Shaping a nanobody against a DUF3892 domain-containing protein

The nanobody covered a largely helical surface of the DUF3892 domain-containing protein, where a small hydrophobic patch lay among charged side chains, with a strand and the N-terminal end of the chain alongside. All structures and binding outcomes described here came from computation, and none was measured in an experiment.

Target sequence: MNSAEREEVVAVRKNDEGDIIAFKFATGREVDYKEAQLMAKAEQINNVSVIKGKDGDDHLRSNPDGTKANNLDQLPLF

Starting nanobody: QVQLVESGGGLVQAEGSLRLSCLVSGDIDGSYLLGWYRQAPGKQREFVARILSGTDIYYADSVRGRFTISKDNSKKTLYLQMGSLQPEDTAVYYCRLIDYREYWGQGTQVTVSS

In silico complex, binder last:
């Protein structure tokens, strides 16, 4: 990553189906899922990657090999 | 197809200013990220500044307060106003667009002499 500080996800918002639809960062900034995908592609979010799912769509995931794998689903709701 | 063409680079003395332009040709579908990155000799390419979906602006700590990113939608042009330039800002500066695809410009050289 360049010299800029990456954002840290501290909370998520989910819809009625349990899908993540928004992210809140430690800075207080909030973005929707599409904006988070753009930021992750630009390497602006710590420990979050864009992965192609079996359906061919982009999905956000915590880095699976770290000690904090799958942390997005365990974050507080906002 | 989208193309990005940077311009405005050059040689400038320390404490000087330059404005970089990036002309975005082609259509952008939906949400996007437009930004500036730079690569100094022997270093990895690093983030400088970006606009998310046209309004959300973020700067690298090393340039915050000295550089200003902006966009003119009528001219389809992304700008980087660089002030208080230092030799450490010497690099090739690249425009980057991310939507459902990713694009880079060819770069423009900025050289800051002491």
């Amino acid at each position: 990553m360049n010299s800029a500080e990456r954002e840290e996800v501290v909370a998520v918002r989910k819809n009625d189906e349990g899908d993540i639809i928004a992210f809140k960062f430690a800075t207080g900034r909030e973005v929707d899922y599409k904006e988070a995908q753009l930021m992750a592609k630009a390497e602006q979010i710590n420990n979050v990657s864009v992965i192609k799912g079996k359906d061919g769509d982009d999905h956000l995931r915590s880095n699976p090999d770290g000690t904090k794998a799958n942390n997005l689903d365990q974050l507080p709701l906002f | 197809q989208v193309q990005l063409v940077e311009s405005g680079g050059g040689l400038v003395q320390a404490e000087g200013s330059l404005r970089l332009s990036c002309l975005v040709s082609g259509d952008i579908d939906g949400s996007y990220l437009l930004g500036w990155y730079r690569q100094a000799p022997g270093k990895q390419r690093e983030f400088v500044a970006r606009i998310l979906s046209g309004t959300d602006i973020y700067y690298a700590d090393s340039v915050r307060g000295r550089f200003t990113i902006s966009k003119d939608n009528s001219k389809k042009t992304l700008y980087l106003q660089m002030g208080s330039l230092q030799p450490e800002d010497t690099a090739v500066y690249y425009c980057r667009l991310i939507d459902y695809r990713e694009y880079w410009g060819q770069g423009t050289q900025v050289t800051v002499s002491s």

Residues are numbered sequentially along each chain, without an antibody numbering scheme. At the start, binder L33 in CDR1, L52 in CDR2 and I98 in CDR3 shared the patch formed by target L38, M39 and A42. Binder D56 made a salt bridge with target R29, while binder R50 brought a like charge close to that same arginine. Each candidate was built from and compared with the best design so far, called the reference.

The first candidate carried Y100D in CDR3, replacing a tyrosine that only grazed target K41. The substitution was predicted to strengthen binding and was kept. The aspartate formed a salt bridge with target K34, and binder S53 gained a hydrogen bond to target E35. An acid probably suited this lysine-bearing edge better than a little-used aromatic ring.

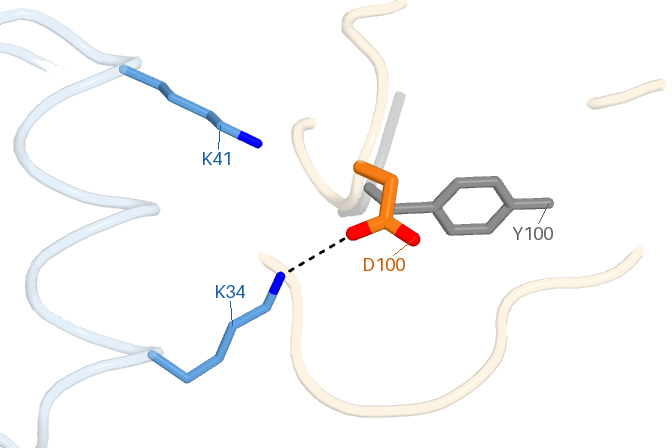
Y100D is shown near target K34 and K41, with the old side chain gray, the new one orange and target residues blue. Dashes in these pictures mark polar contacts in a single prediction; the text counts only contacts that most of the models share.

Next came S31L in CDR1, where the serine lightly touched target K34 and L38. Predicted affinity was lower, and the serine stayed. The model could not place this candidate reliably, so no contacts explained why a larger hydrophobic side chain fared poorly beside a hydrophobic patch.

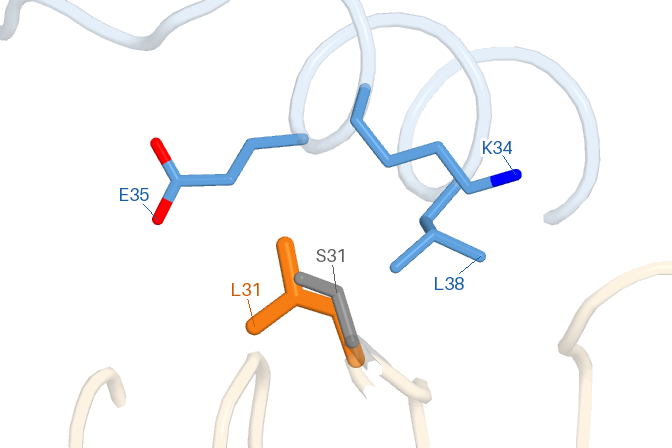
S31L is shown with target K34, E35 and L38.

Another candidate combined R50T, D56T, I57V and I98T. In the reference, binder R50 hydrogen-bonded to and rested against target Q44, D56 paired with target R29, I57 brushed that arginine, and I98 lay against target L38, K41 and A42. This was expected to be a much weaker binder and was dropped. No dependable pose emerged. Losing a salt bridge and hydrophobic bulk together may have been costly, but no single substitution could be blamed.

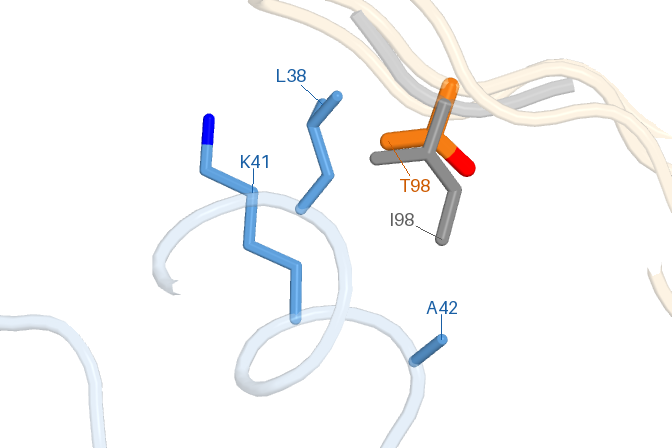
I98T is laid onto the earlier design's pose beside target L38, K41 and A42.

S31R, L52M, I98Y and D99N were then tried together. Binder S31 skimmed target K34 and L38, L52 and I98 covered the hydrophobic patch, and the backbone of D99 hydrogen-bonded to target K41. The set was far inferior by the score, leaving the reference unchanged. Its placement was uncertain, so crowding of the patch, or repulsion between the new arginine and target K34, remained conjecture.

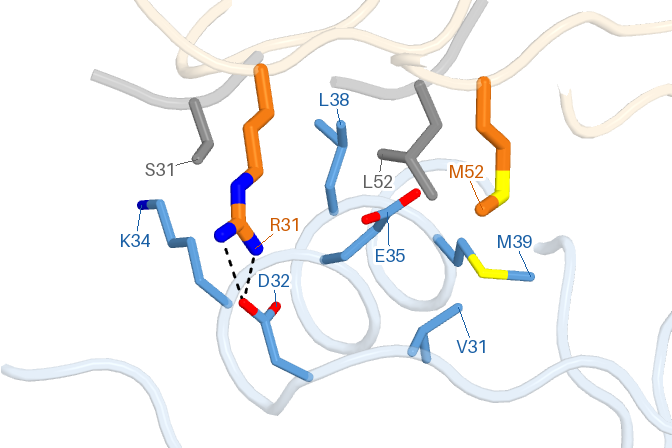
L52M and S31R appear with target V31, D32, K34, E35, L38 and M39.

D56N removed the charge from the CDR2 residue that formed the salt bridge with target R29. It was predicted to weaken binding and was not adopted. The asparagine made only glancing contact with target R29, V31 and M39. Binder Y58 traded packing against target M1 for E5 and R29, while binder L52 lost target L38 and binder S53 lost its bond to target E35. In this setting, the salt bridge seemed to help hold CDR2 in place.

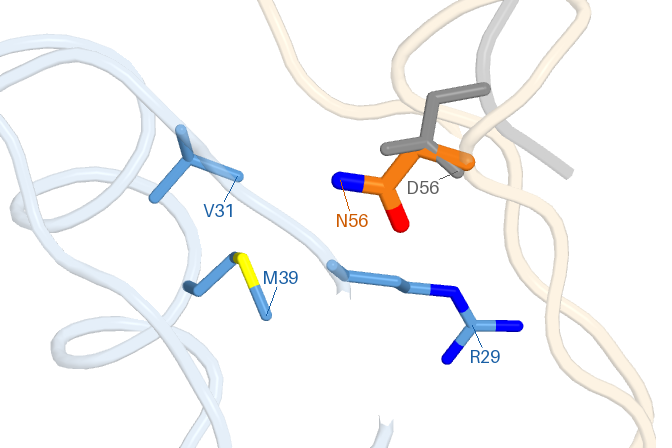
D56N is shown with target R29, V31 and M39.

The next candidate joined S31L and L33F in CDR1 with S53G and Y58F in CDR2. Beforehand, S31 had scarcely reached target K34 and L38, L33 rested on target L38, and S53 bonded to target E35. Y58 touched target M1 and hydrogen-bonded to the backbone of target E5. The combination was predicted to boost binding and became the reference. L31 now packed against target K34 and L38, and F33 against target A42 and Q44, although both hydrogen bonds were gone and binder D100 lay near the like charge of target D58. Broader packing may have outweighed those costs. Since S31L alone had been unfavorable, its effect apparently depended on the accompanying substitutions.

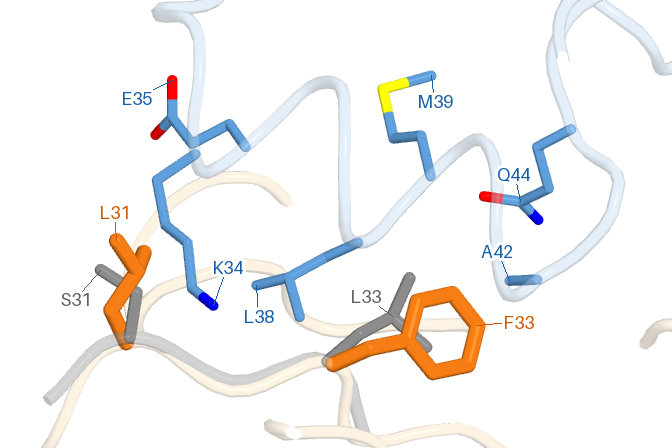
L33F and S31L appear with target K34, E35, L38, M39, A42 and Q44.

R50Q, R96Y, D99M and D100E followed. Binder R50 and the D99 backbone had hydrogen-bonded to target Q44 and K41 respectively, R96 had grazed target K41 and A42, and D100 sat near target D58. Predicted affinity was far lower, and the set was discarded. Without a credible pose, the effects of reshaping CDR3 and removing two arginines could not be separated.

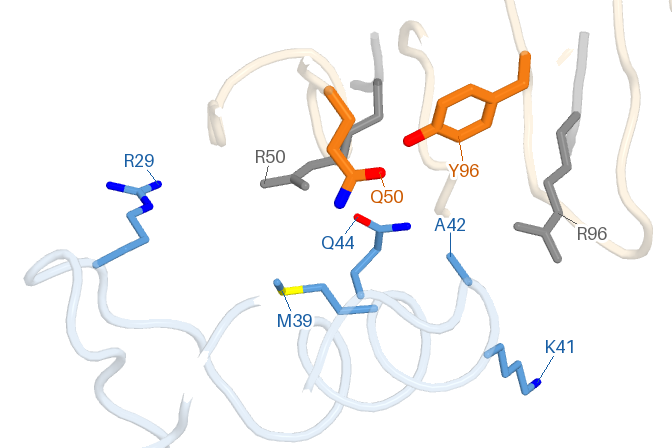
R50Q and R96Y are shown with target R29, M39, K41, A42 and Q44.

D56E lengthened the acid paired with target R29 by one methylene group. The candidate was about level by the score, so the aspartate was retained. Glutamate made the same salt bridge, suggesting that the flexible arginine could accommodate either reach.

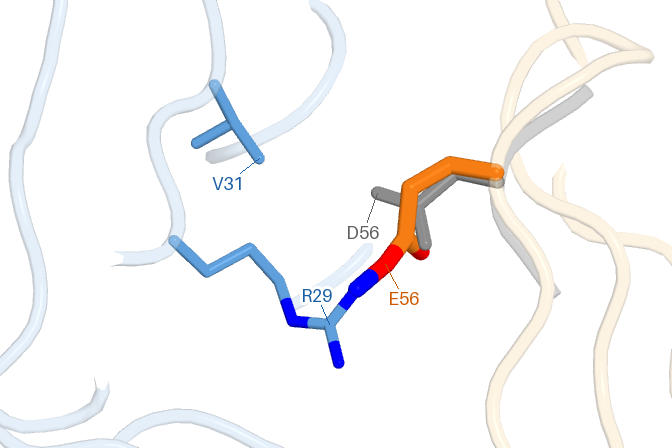
D56E is shown beside target R29 and V31.

Y32F, D56S, F58G and D100E made up another candidate. Binder Y32 had lightly contacted target L38, and F58 target E5 and R29, while D56 held its salt bridge and D100 neighbored target D58. The group was predicted to diminish binding sharply and was set aside. It yielded no reliable placement. Shrinking two CDR2 side chains may have removed support around target R29, though neither change was isolated.

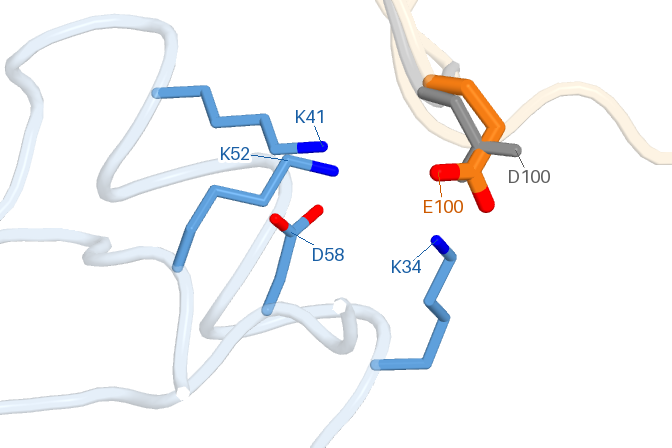
D100E is laid onto the earlier design's pose with target K34, K41, K52 and D58.

D56N was then tried on the current reference, again replacing the charged partner of target R29. This candidate was superior by the score and was carried forward. The asparagine hydrogen-bonded to and packed against target R29, which also gained a bond to the backbone of binder I57. Binder L31 added contact with target E35, and binder R50 with target Q44. Binder D100 no longer sat close to target D58, while binder L52 lost target M39. The same substitution had thus given opposite outcomes, probably because the intervening CDR1 and CDR2 changes let a neutral amide settle against the arginine.

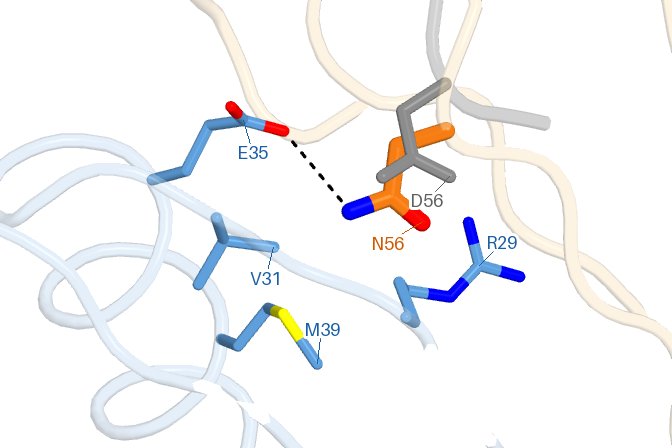
D56N appears with target R29, V31, E35 and M39.

R50Y replaced the CDR2 arginine that bonded to and leaned on target Q44 while lying near the positive target R29. It was expected to be a weaker binder, and the reference stood. Tyrosine packed against target M39 and Q44 without the hydrogen bond. Binder Y37 and F47 picked up contacts, but N56 lost its hold on target R29 and F58 left target M1. The ring may have disturbed more than relief of the repulsion could repay.

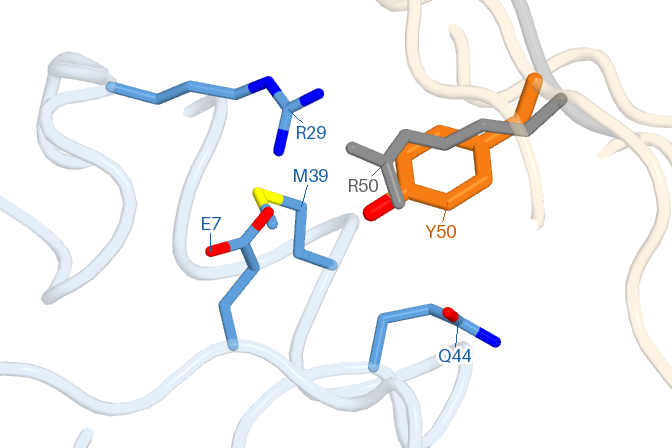
R50Y is shown with target E7, R29, M39 and Q44.

R50S put a small polar residue in place of the same partner of target Q44. Predicted affinity was essentially unchanged, and arginine remained. Serine preserved the hydrogen bond, while binder L52 gained contact with target M39 and binder F58 with target E7 and R29. Taken with the tyrosine result, this suggested that bonding to Q44 without disturbing the neighbors mattered more than charge.

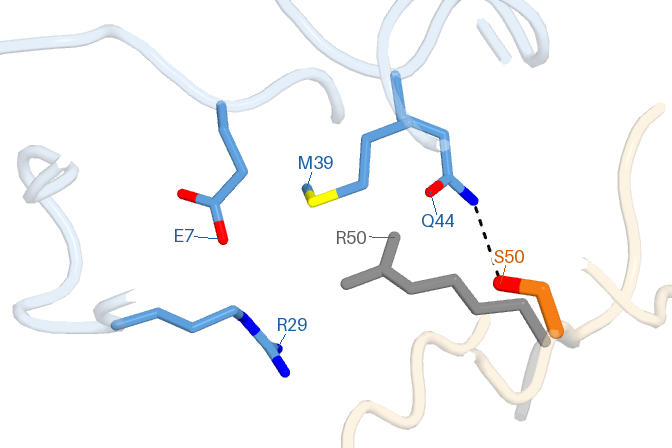
R50S is shown with target E7, R29, M39 and Q44.

G53S restored the original serine in CDR2, where glycine had no persistent contact with the target. The reversal was predicted to weaken binding greatly and was rejected. Serine just brushed target E35 and binder L52 gained target M39, which did not explain the loss. Glycine may have allowed a backbone shape or close approach that the altered loop now needed.

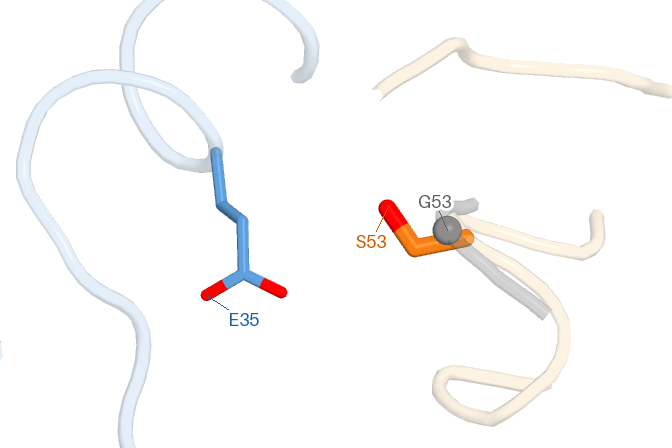
G53S is shown beside target E35.

L31F, Y32N, F33L and F58A were introduced together. Binder L31 had packed against target K34, E35 and L38, Y32 had skimmed target L38, F33 covered target A42 and Q44, and F58 met target M1. The candidate was markedly inferior by the score and was not kept. No trustworthy pose was found, so disrupted CDR1 packing was only one possible cause.

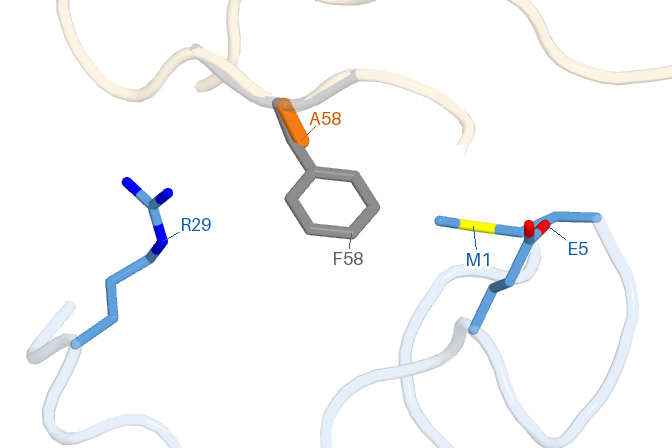
F58A is laid onto the earlier design's pose near target M1, E5 and R29.

F33L alone exchanged the ring lying on target A42 and Q44 for the starting leucine. Predicted affinity was much lower, so phenylalanine stayed. Leucine still touched target L38, M39 and A42, and binder L52 gained target M39, but position 33 no longer reached Q44. The broad, flat ring probably fitted this end of the patch in a way that hydrophobicity alone could not supply.

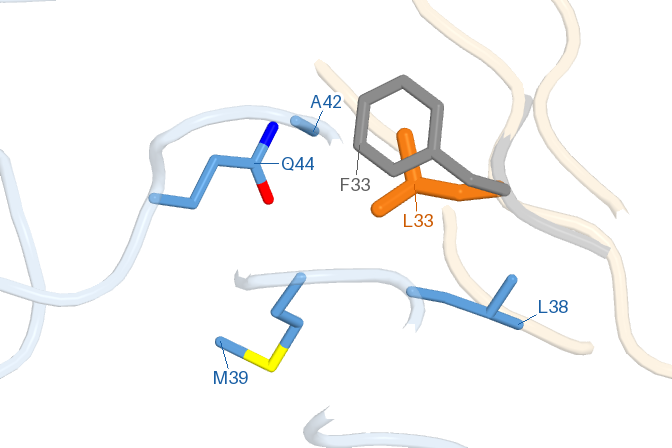
F33L appears with target L38, M39, A42 and Q44.

L31I swapped in an isomer of the leucine resting on target K34, E35 and L38. It was expected to be a far weaker binder and was dropped. The complex could not be modelled with confidence. Isoleucine branches closer to the backbone, which might have strained CDR1 or spoiled its fit against the helix.

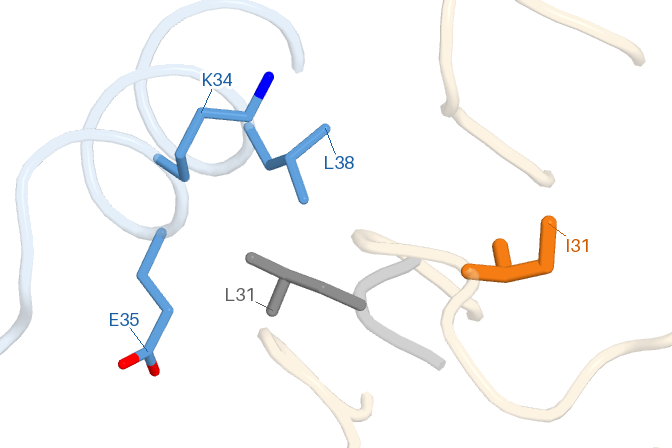
L31I is laid onto the earlier design's pose beside target K34, E35 and L38.

N56W placed a large aromatic residue where asparagine had bonded to and packed against target R29. It was predicted to diminish binding substantially, and asparagine was retained. Tryptophan spread over target F25, R29, V31 and M39 but lacked the hydrogen bond, and binder F33 and F58 lost target Q44 and M1 respectively. Its bulk likely gained local contact at the expense of the wider fit.

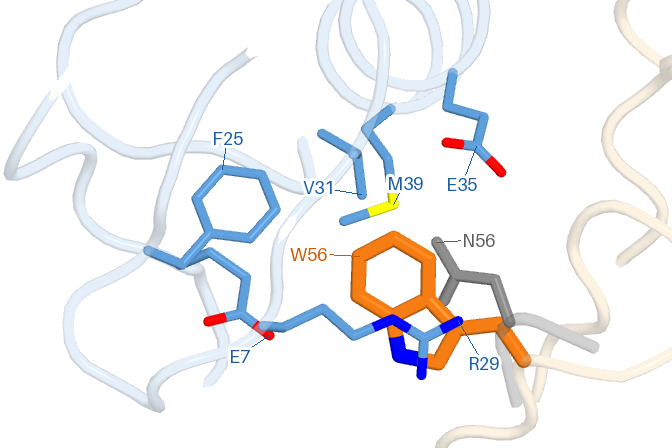
N56W is shown with target E7, F25, R29, V31, E35 and M39.

R96W replaced a CDR3 arginine that, in this reference, formed a salt bridge with target E43. The candidate was far inferior by the score and was discarded. Its pose was unresolved, but tryptophan could not supply the charge pairing, and its rigid ring may also have been hard to accommodate.

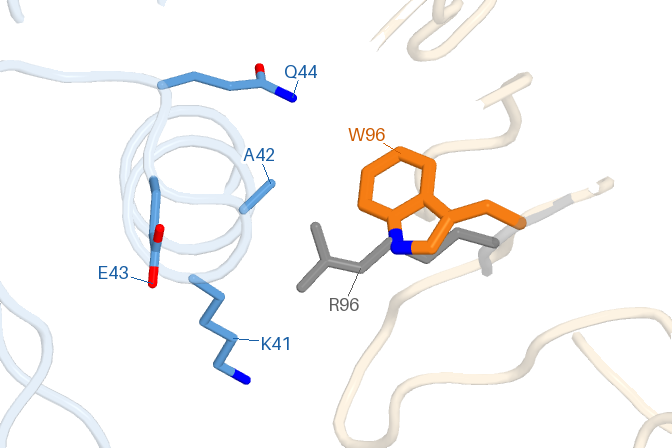
R96W appears with target K41, A42, E43 and Q44.

The best design overall carried S31L, L33F, S53G, D56N, Y58F and Y100D. Its predicted affinity was far higher than that of the starting nanobody, and its interface was modelled with moderate confidence.

Final nanobody: QVQLVESGGGLVQAEGSLRLSCLVSGDIDGLYFLGWYRQAPGKQREFVARILGGTNIFYADSVRGRFTISKDNSKKTLYLQMGSLQPEDTAVYYCRLIDDREYWGQGTQVTVSS

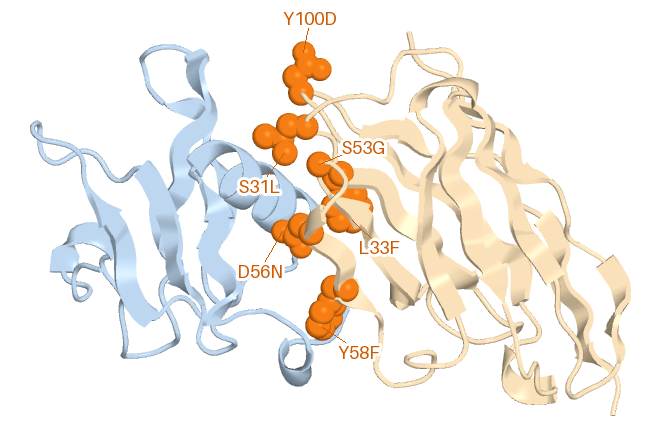
The whole final complex is shown with the target pale blue, the binder pale orange and the side chains that differ from the start as orange spheres.

The predictions favored closely fitted hydrophobic side chains over the target's helical patch: binder L31 against target K34, E35 and L38, and binder F33 against target A42 and Q44. Binder L52 and I98 completed that cover, though neither was varied alone, and glycine was preferred to serine at binder position 53 once the neighboring substitutions were present.

Around the patch, they favored polar partners. These were asparagine at binder position 56 for target R29 in the remodelled loops, a hydrogen-bonding arginine or serine at 50 for target Q44, and arginine at 96 for target E43. Aspartate was preferred to tyrosine at 100, although its early salt bridge did not persist. The changes to avoid were bulky aromatics at binder positions 50, 56 and 96, isoleucine at 31, and a return to leucine at 33. Even the favored S31L and D56N were predicted to weaken binding when first tried alone, so each had to be judged together with its surroundings.